Researcher: The target is a SAM domain-containing protein from Diversisporales, possibly just one domain of it. Its sequence is: MSNLPTVEHVKTWSQEDVKIFLQNNKIELDLEDKDIEILYNQKVKGSNFFDFTITDFKRWKIPLKPAKKIVKLIKDIQKESTIVIGK

The starting binder is an antibody Fv: VH: QVHLVQSGSELKKPGASVKVSCKASGYTLIDKGLKWVRQAPGQGLEWMGWIDLETGEPAYAQGFTGRFVFSLDTSVDTAFLEISSLKTEDTGIYYCATRVLSYSGSTRFYYYSTEVWGRGTLVTVSS VL: QSVLTQPPSASGTPGQSVNISCSGSSSNIGEFNVYWYQQLPGTAPKLLIYRNNVRPSGVPDRFSGSKSDTSASLAISGLRSEDEADYYCATVDSNKNQVLFGGGTKLTVL

Structure prediction before any mutation:
């Protein structure tokens, strides 16, 4: 994934915004529509997007491969935003 | 396109103060943080800290927590660096910089694309 | 105040390749993204590489970045005379809770 959203913009996302984002990245994340629906039903949105761990995704029965890719994506988004952390 | 337009060179004596401005002009979205970078003559880049353009809250690197003040005037889209009690070792070029945001219509999010720098303001402190 | 170590100079001839190293630690390069800046003589720095290996629009593909463990490298292929500049790596350090620049590398194209 060459372009990453900013932490600040992600934090404004609704459940619908997260769903659209995941749909647009299904292939790269190895997600299926059923997995995206699970995440939607768990109320995944921008305000909680960065709180999830591999354990949470396992609990919701998201397959390990897309779960690892989402956790990596979360970390990659946060690492880019860290360059402005001086607050 | 966005440009960061910095104020002109300053020649000061030790003990004086200086206020450098950095005005955003043009049409594009930029990051909420604007950083300040110092470069002493013939030396490398030194990160001084940054200011949150939404809240006006500054954060300073080690060694820049005393005589250096970052501030904003949002009515004119301008950030300021003020240096008080100037010393000869404050001589250098002072840059402002911020990340540029671009929008991806296909993915529907803002992302950091590049970074824009002012041309720098030379501050010379000499007796 | 740099804890990121770069060679002070590097050189090459037109058409050749060079690598500029940036050595850090687990609290900076090992944990955070690396950025590279080009500073042409008498000009402001320009972002050359972000997120370890991504080129902003307008940066030629002969510039590439990589990182492994606690080190990063900027590779410049097909050297040109206009590449003669100072090059800085940068990253965050969790112990200092701030951005750090490397000491810079002066590249000469002979």
């Amino acid at each position: 994934m060459s372009n990453l959203p900013t932490v600040e913009h992600v934090k404004t996302w609704s459940q619908e915004d997260v769903k659209i984002f995941l749909q647009n990245n299904k292939i790269e994340l190895d997600l299926e529509d059923k997995d995206i629906e699970i995440l939607y039903n768990q109320k995944v949105k921008g305000s909680n997007f960065f709180d999830f761990t591999i354990t949470d995704f396992k609990r919701w029965k998201i397959p390990l491969k897309p779960a690892k890719k989402i956790v990596k994506l979360i970390k990659d988004i946060q690492k880019e935003s860290t360059i402005v952390i001086g607050k | 396109q966005v440009h960061l337009v910095q104020s002109g060179s300053e020649l000061k004596k030790p003990g004086a103060s200086v206020k450098v401005s950095c005005k955003a002009s043009g049409y594009t979205l930029i990051d909420k943080g604007l950083k300040w970078v110092r470069q002493a003559p013939g030396q490398g880049l030194e990160w001084m800290g940054w200011i949150d353009l939404e809240t006006g809250e500054p954060a300073y690197a080690q060694g820049f927590t005393g005589r250096f003040v970052f501030s904003l005037d949002t009515s004119v889209d301008t950030a300021f660096l003020e240096i008080s009690s100037l010393k000869t070792e404050d001589t250098g070029i002072y840059y402002c910089a911020t990340r540029v945001l671009s929008y991806s219509g296909s993915t529907r999010f803002y992302y950091y694309s590049t970074e824009v720098w002012g041309r720098g303001t030379l501050v010379t402190v000499s007796s | 105040q740099s804890v990121l170590t770069q060679p002070p100079s590097a050189s090459g001839t037109p058409g050749q390749s060079v690598n500029i190293s940036c050595s850090g630690s687990s609290s900076n390069i090992g944990e955070f993204n690396v950025y590279w800046y080009q500073q042409l003589p008498g000009t402001a720095p320009k972002l050359l590489i972000y997120r370890n290996n991504v080129r902003p629009s307008g940066v030629p593909d002969r510039f590439s970045g990589s990182k492994s463990d606690t080190s990063a490298s900027l590779a410049i292929s097909g050297l040109r005379s206009e590449d003669e500049a100072d090059y800085y790596c940068a990253t965050v350090d969790s112990n200092k809770n701030q951005v750090l620049f490397g000491g810079g590398t002066k590249l000469t194209v002979l």

Where does it sit?

Modeller: The site takes in the target's N-terminal stretch, Met1 to Thr6, nearby residues including Glu8, His9, Trp13 and Phe21, and the C-terminal region from about Asp76 onward. Numbering is sequential along each chain, not by an antibody scheme. All structures and binding effects here are computed, not measured. Each round is compared with the reference, the best design so far.

Researcher: What does heavy-chain p.Tyr111Ile do in CDR-H3?

Modeller: It is predicted to be strongly deleterious. The tyrosine rests against target Asn3, whereas the isoleucine variant has no reliable binding pose. A branched aliphatic side chain may be a poor substitute for a flat ring here.

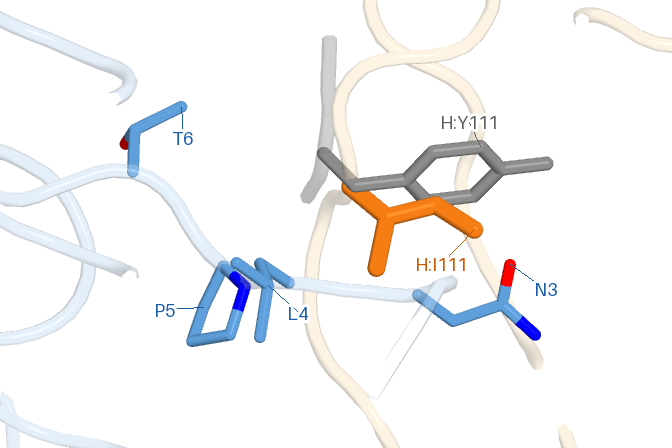
Heavy-chain p.Tyr111Ile near target Asn3 to Thr6, with the old side chain gray, the new one orange and target residues blue. Here and below, any dashes link polar atoms that lie close in one sampled model; the text counts only contacts that most of the models share.

Researcher: What about heavy-chain p.Lys32Ala, p.Ser106Asn and p.Phe109Ile together?

Modeller: The combination is computed to be very unfavorable. In the reference, CDR-H1 Lys32 forms a salt bridge with target Glu8. In CDR-H3, Ser106 grazes target Asn24, and Phe109 lies against Asn3, Leu4, Pro5, Trp13 and Phe21. The variant cannot be placed with confidence. Losing the charge or the ring could matter, but the effects are inseparable.

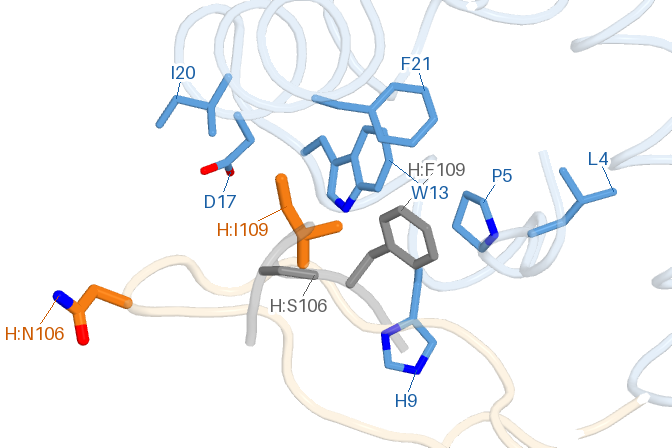
Heavy-chain p.Phe109Ile and p.Ser106Asn, with target residues including Pro5, Trp13 and Phe21.

Researcher: And light-chain p.Phe32Gln, in CDR-L1?

Modeller: That replacement is superior by the score and enters the reference. Phenylalanine packs against target Thr82, while glutamine only brushes Lys79. Neighboring light-chain Asn33 gains a hydrogen bond to target Glu80. A flexible polar residue may suit this charged patch and let its neighbor settle.

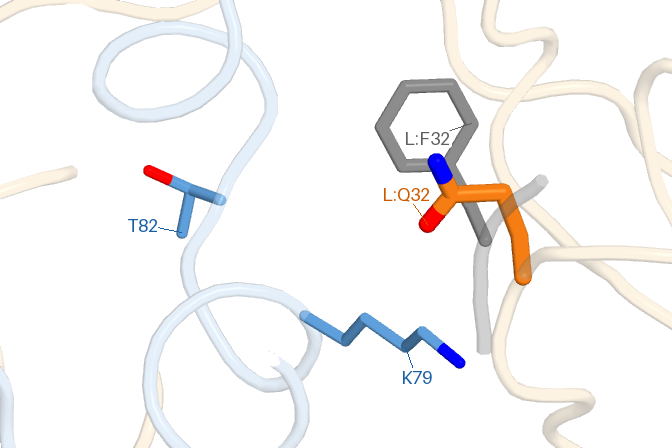
Light-chain p.Phe32Gln beside target Lys79 and Thr82.

Researcher: How does heavy-chain p.Ala59Val fare in CDR-H2?

Modeller: It is predicted to be beneficial and is carried forward. Alanine makes no lasting contact, but valine reaches target Ile85, a plausible hydrophobic gain. Heavy-chain Asp31 also gains a hydrogen bond to target Thr82, and light-chain Lys96 one to the Gln78 backbone, while light-chain Asn97 lets go of target Lys87. The benefit may therefore be partly indirect.

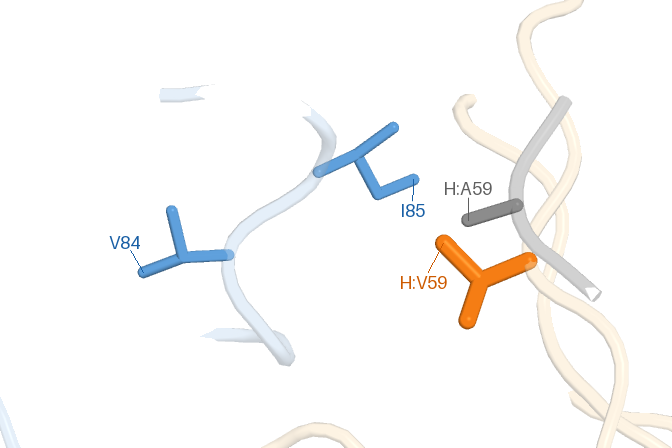
Heavy-chain p.Ala59Val near target Val84 and Ile85.

Researcher: What happens with heavy-chain p.Trp50Leu, in the same loop?

Modeller: By the score it is inferior, so tryptophan stays. Its broad ring covers target Thr82, Ile83 and Ile85, while leucine keeps only the isoleucines. Light-chain Val92 and Asn97 pick up contacts around target Ile83 and Val84, but the hydrogen bonds from heavy-chain Asp31 and light-chain Lys96 disappear. Leucine seems too small to support the same arrangement.

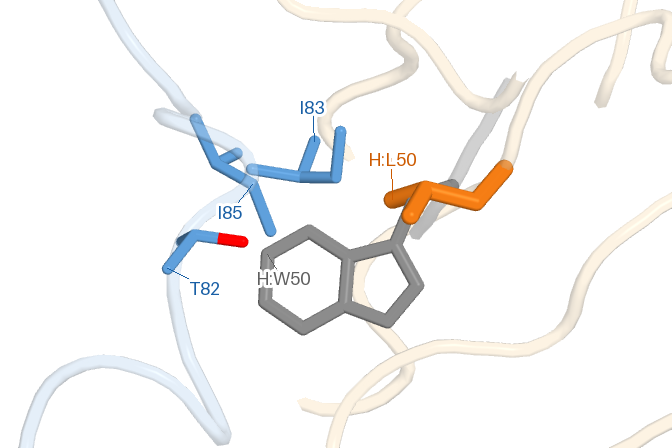
Heavy-chain p.Trp50Leu with target Thr82, Ile83 and Ile85.

Researcher: What does heavy-chain p.Tyr111Asp give?

Modeller: The computed effect is strongly unfavorable. In place of tyrosine's packing against target Asn3, there is no dependable pose at all. Aspartate removes the ring and adds a charge that may be costly to bury.

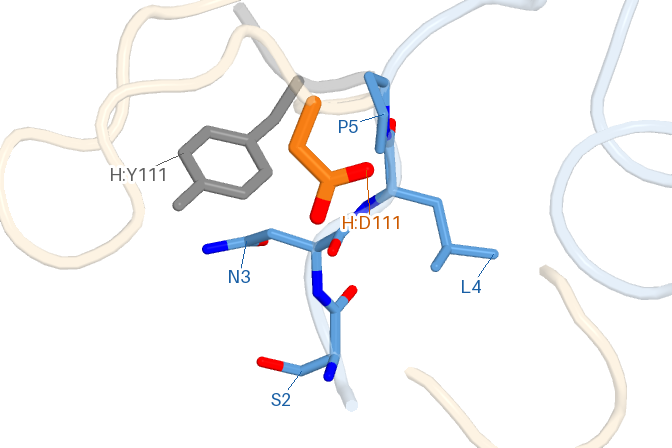
Heavy-chain p.Tyr111Asp laid onto the earlier design's pose, near target Ser2 to Pro5.

Researcher: Take heavy-chain p.Gly33Thr and p.Glu57Leu with light-chain p.Lys96Ile. What is the result?

Modeller: This set is predicted to be deleterious and is dropped. Beforehand, heavy-chain Gly33 skims target Thr82 and Glu57 touches Ile85, while Lys96 in CDR-L3 bonds to the target's Gln78 backbone and packs on Ile83. None of the new residues holds a steady contact. The pose shifts, heavy-chain Trp50 leaves target Ile83, and light-chain Arg51 loses its bond to the Met1 backbone. The added hydrophobic surface finds no partner, though no single replacement can be blamed.

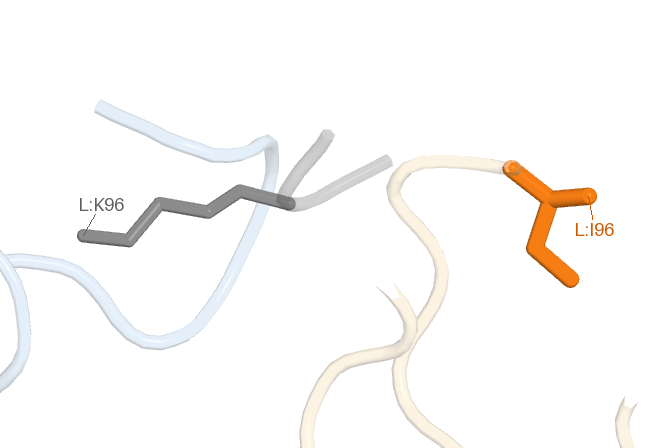
Light-chain p.Lys96Ile, with the old binder laid onto the new pose and no target residue close enough to draw.

Researcher: And heavy-chain p.Lys32Arg?

Modeller: It is computed to be favorable and joins the reference. Arginine keeps lysine's salt bridge with target Glu8, and its packing moves from Glu8 to Ile83. Heavy-chain Asp52 also meets Ile83, although Val59 loses target Ile85. The longer cation probably helps by spanning both ends of the target chain.

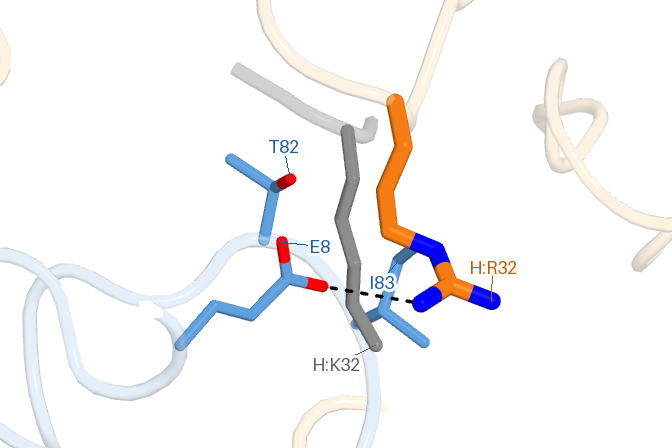
Heavy-chain p.Lys32Arg with target Glu8, Thr82 and Ile83.

Researcher: How does heavy-chain p.Tyr111Phe compare?

Modeller: It is inferior by the score, and tyrosine remains. Both rings pack against target Asn3. Elsewhere, heavy-chain Trp50 trades target Thr82 for Ile85, Asp31 loses its bond to Thr82, and Arg32 leaves Ile83. The local contacts do not explain why removing a hydroxyl does this.

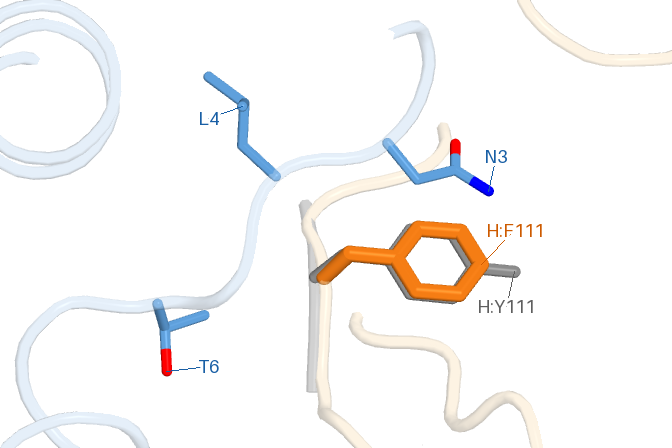
Heavy-chain p.Tyr111Phe near target Asn3, Leu4 and Thr6.

Researcher: Suppose heavy-chain p.Val59Ala and p.Tyr111Phe come with light-chain p.Lys96Gln.

Modeller: That round is computed to be unfavorable and is not kept. Neither residue at heavy-chain 59 holds the target, and Phe111 meets target Asn3 as tyrosine does. Light-chain Gln96 gives up lysine's bond to the Gln78 backbone and its packing on Lys79. Light-chain Glu31 gains a backbone hydrogen bond with target Lys79, while heavy-chain Asp52 loses Ile83. Losing the lysine may contribute, but Phe111 is already unfavorable alone.

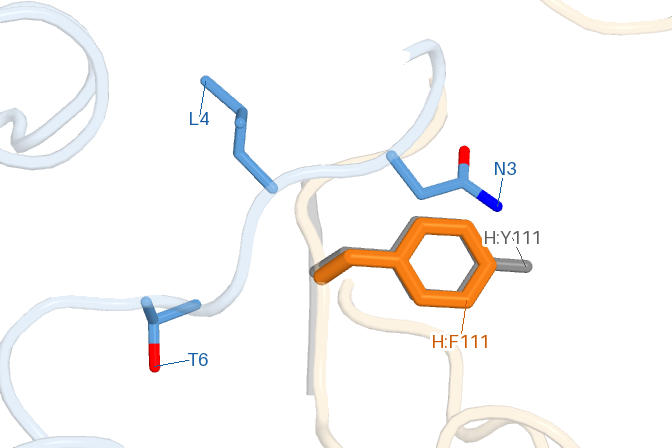
Heavy-chain p.Tyr111Phe alongside target Asn3, Leu4 and Thr6.

Researcher: What of heavy-chain p.Asp52Ser, p.Phe109Tyr and p.Tyr111Arg?

Modeller: Together they are predicted to be severely deleterious. The reference has Asp52 on target Ile83, Phe109 on the patch around Trp13 and Phe21, and Tyr111 on Asn3. No trustworthy pose emerges for the variant. Arginine at 111 is a suspect, given isoleucine and aspartate there, but it is not isolated.

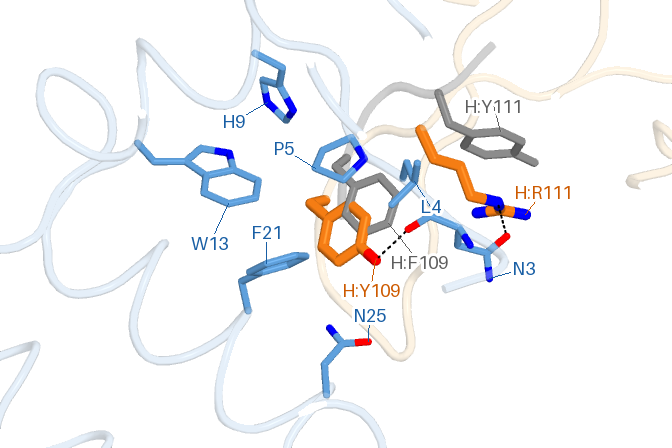
Heavy-chain p.Phe109Tyr and p.Tyr111Arg, with target residues including Asn3, Trp13 and Phe21.

Researcher: And heavy-chain p.Val59Ala, p.Thr107Gly and p.Tyr111Phe?

Modeller: This set is superior by the score, and all three enter the reference. Positions 59 and 107 make no steady contact before or after. The pose shifts, however, and Phe111 extends beyond target Asn3 to Leu4, Pro5 and Phe21, a largely nonpolar surface suited to its ring. Heavy-chain Leu101 gains target Thr6, and Trp50 exchanges Thr82 for Ile85. Against that, heavy-chain Arg32 leaves Ile83, and Asp31 loses Thr82 and approaches the like-charged Glu8. Glycine may let CDR-H3 bend into this fit, but it is never tested alone.

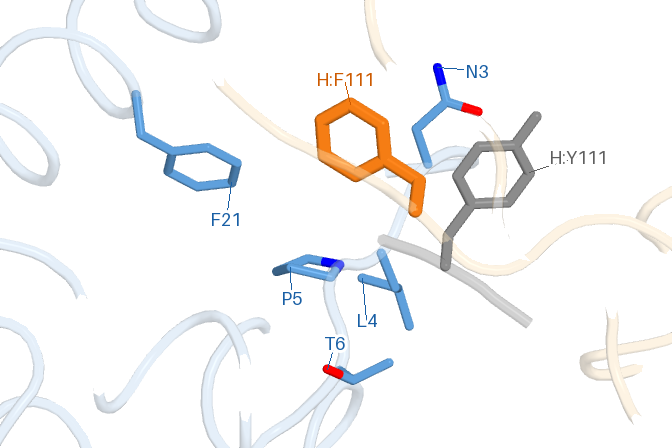
Heavy-chain p.Tyr111Phe with target Asn3 to Thr6 and Phe21.

Researcher: From there, what does heavy-chain p.Phe111Leu do?

Modeller: The prediction is strongly deleterious. Leucine retains target Asn3, Leu4 and Pro5 but misses Phe21, and heavy-chain Tyr112 loses its packing on Leu4. New light-chain contacts with target Ser2, Asn3 and Lys79 do not compensate. Hydrophobicity alone appears insufficient without the ring's reach and shape.

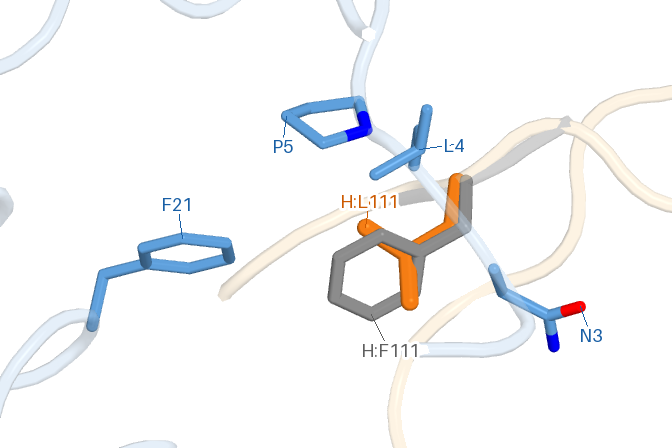
Heavy-chain p.Phe111Leu with target Asn3, Leu4, Pro5 and Phe21.

Researcher: And next door, heavy-chain p.Tyr112Lys?

Modeller: It is far inferior by the score. Tyrosine makes a backbone-to-backbone hydrogen bond with target Leu4 and packs against Leu4, Pro5, Thr6 and Glu80. With lysine, the pose becomes uncertain. Although Glu80 offers an opposite charge, a thin, flexible side chain probably cannot replace the ring's packing.

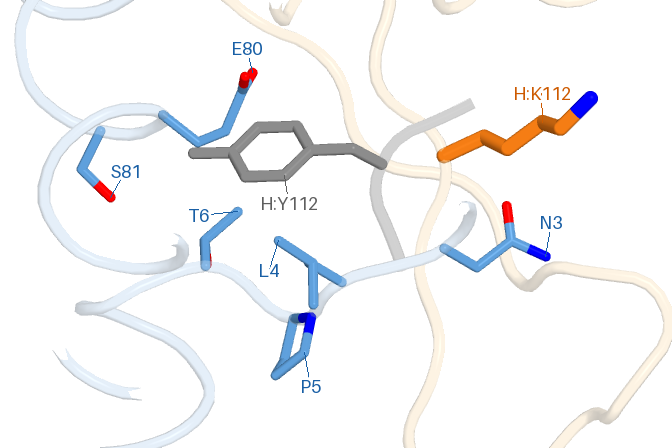
Heavy-chain p.Tyr112Lys near target Asn3 to Thr6, Glu80 and Ser81.

Researcher: How about heavy-chain p.Phe109Met?

Modeller: That is computed to be highly unfavorable. In this reference, phenylalanine sits against target Trp13, Asp17, Ile20 and Phe21. Methionine keeps Phe21 but otherwise moves to Asn3, Leu4 and Pro5. Heavy-chain Tyr110 gains a backbone bond with target Thr6, while Leu101 loses Thr6 and both Asp31 and Arg32 draw back from Glu8. A rigid ring likely holds the loop against the helix better.

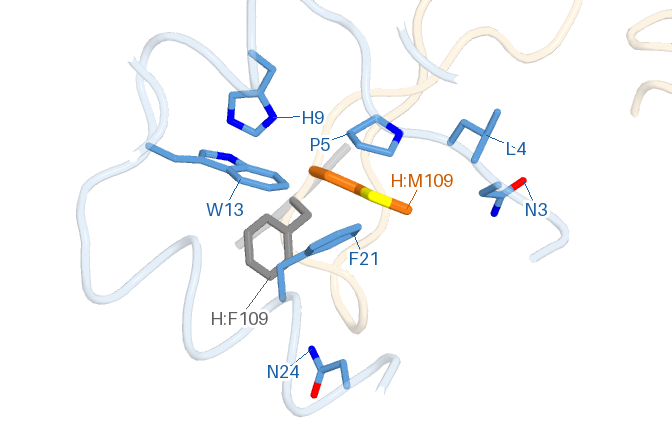
Heavy-chain p.Phe109Met with target residues including Pro5, Trp13 and Phe21.

Researcher: Which design comes out best overall?

Modeller: The reference carrying light-chain p.Phe32Gln and heavy-chain p.Lys32Arg, p.Thr107Gly and p.Tyr111Phe, with heavy-chain 59 back to alanine. It is far superior to the start by the score, and its predicted interface is confident. Its sequence is: VH: QVHLVQSGSELKKPGASVKVSCKASGYTLIDRGLKWVRQAPGQGLEWMGWIDLETGEPAYAQGFTGRFVFSLDTSVDTAFLEISSLKTEDTGIYYCATRVLSYSGSGRFYFYSTEVWGRGTLVTVSS VL: QSVLTQPPSASGTPGQSVNISCSGSSSNIGEQNVYWYQQLPGTAPKLLIYRNNVRPSGVPDRFSGSKSDTSASLAISGLRSEDEADYYCATVDSNKNQVLFGGGTKLTVL

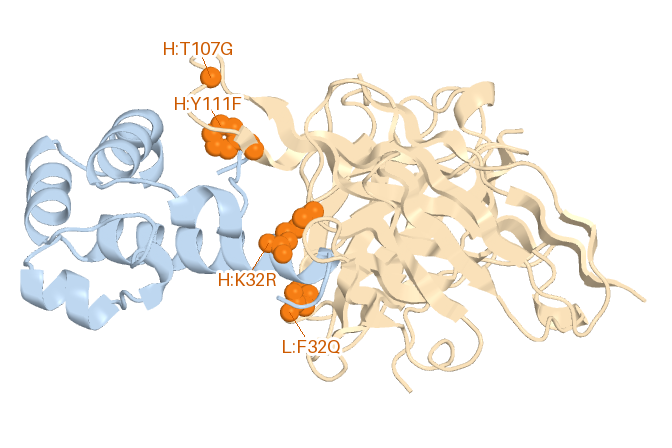
The whole final complex, with the target pale blue, the binder pale orange and side chains that differ from the start as orange spheres.

Researcher: So what does this target want from a binder?

Modeller: The predictions favor an aromatic CDR-H3: heavy-chain Phe109 against target Trp13, Ile20 and Phe21, position 111 over Asn3 to Pro5, and Tyr112 between Leu4 and Glu80. At 111, phenylalanine comes out ahead only alongside Gly107 and Ala59; as a lone replacement it trails tyrosine.

They also favor heavy-chain Trp50 by target Ile85, arginine at heavy-chain 32 near Glu8, and polar glutamine at light-chain 32. Target Glu80 is met by heavy-chain Arg99 and light-chain Asn33 and Tyr35, Asp17 by heavy-chain Arg108, and Asp76 by light-chain Arg51, though these binder positions are never varied. On these predictions, avoid shrinking heavy-chain Trp50, replacing the rings at 109 and 111 with aliphatic side chains, or putting a charge at 111 or 112.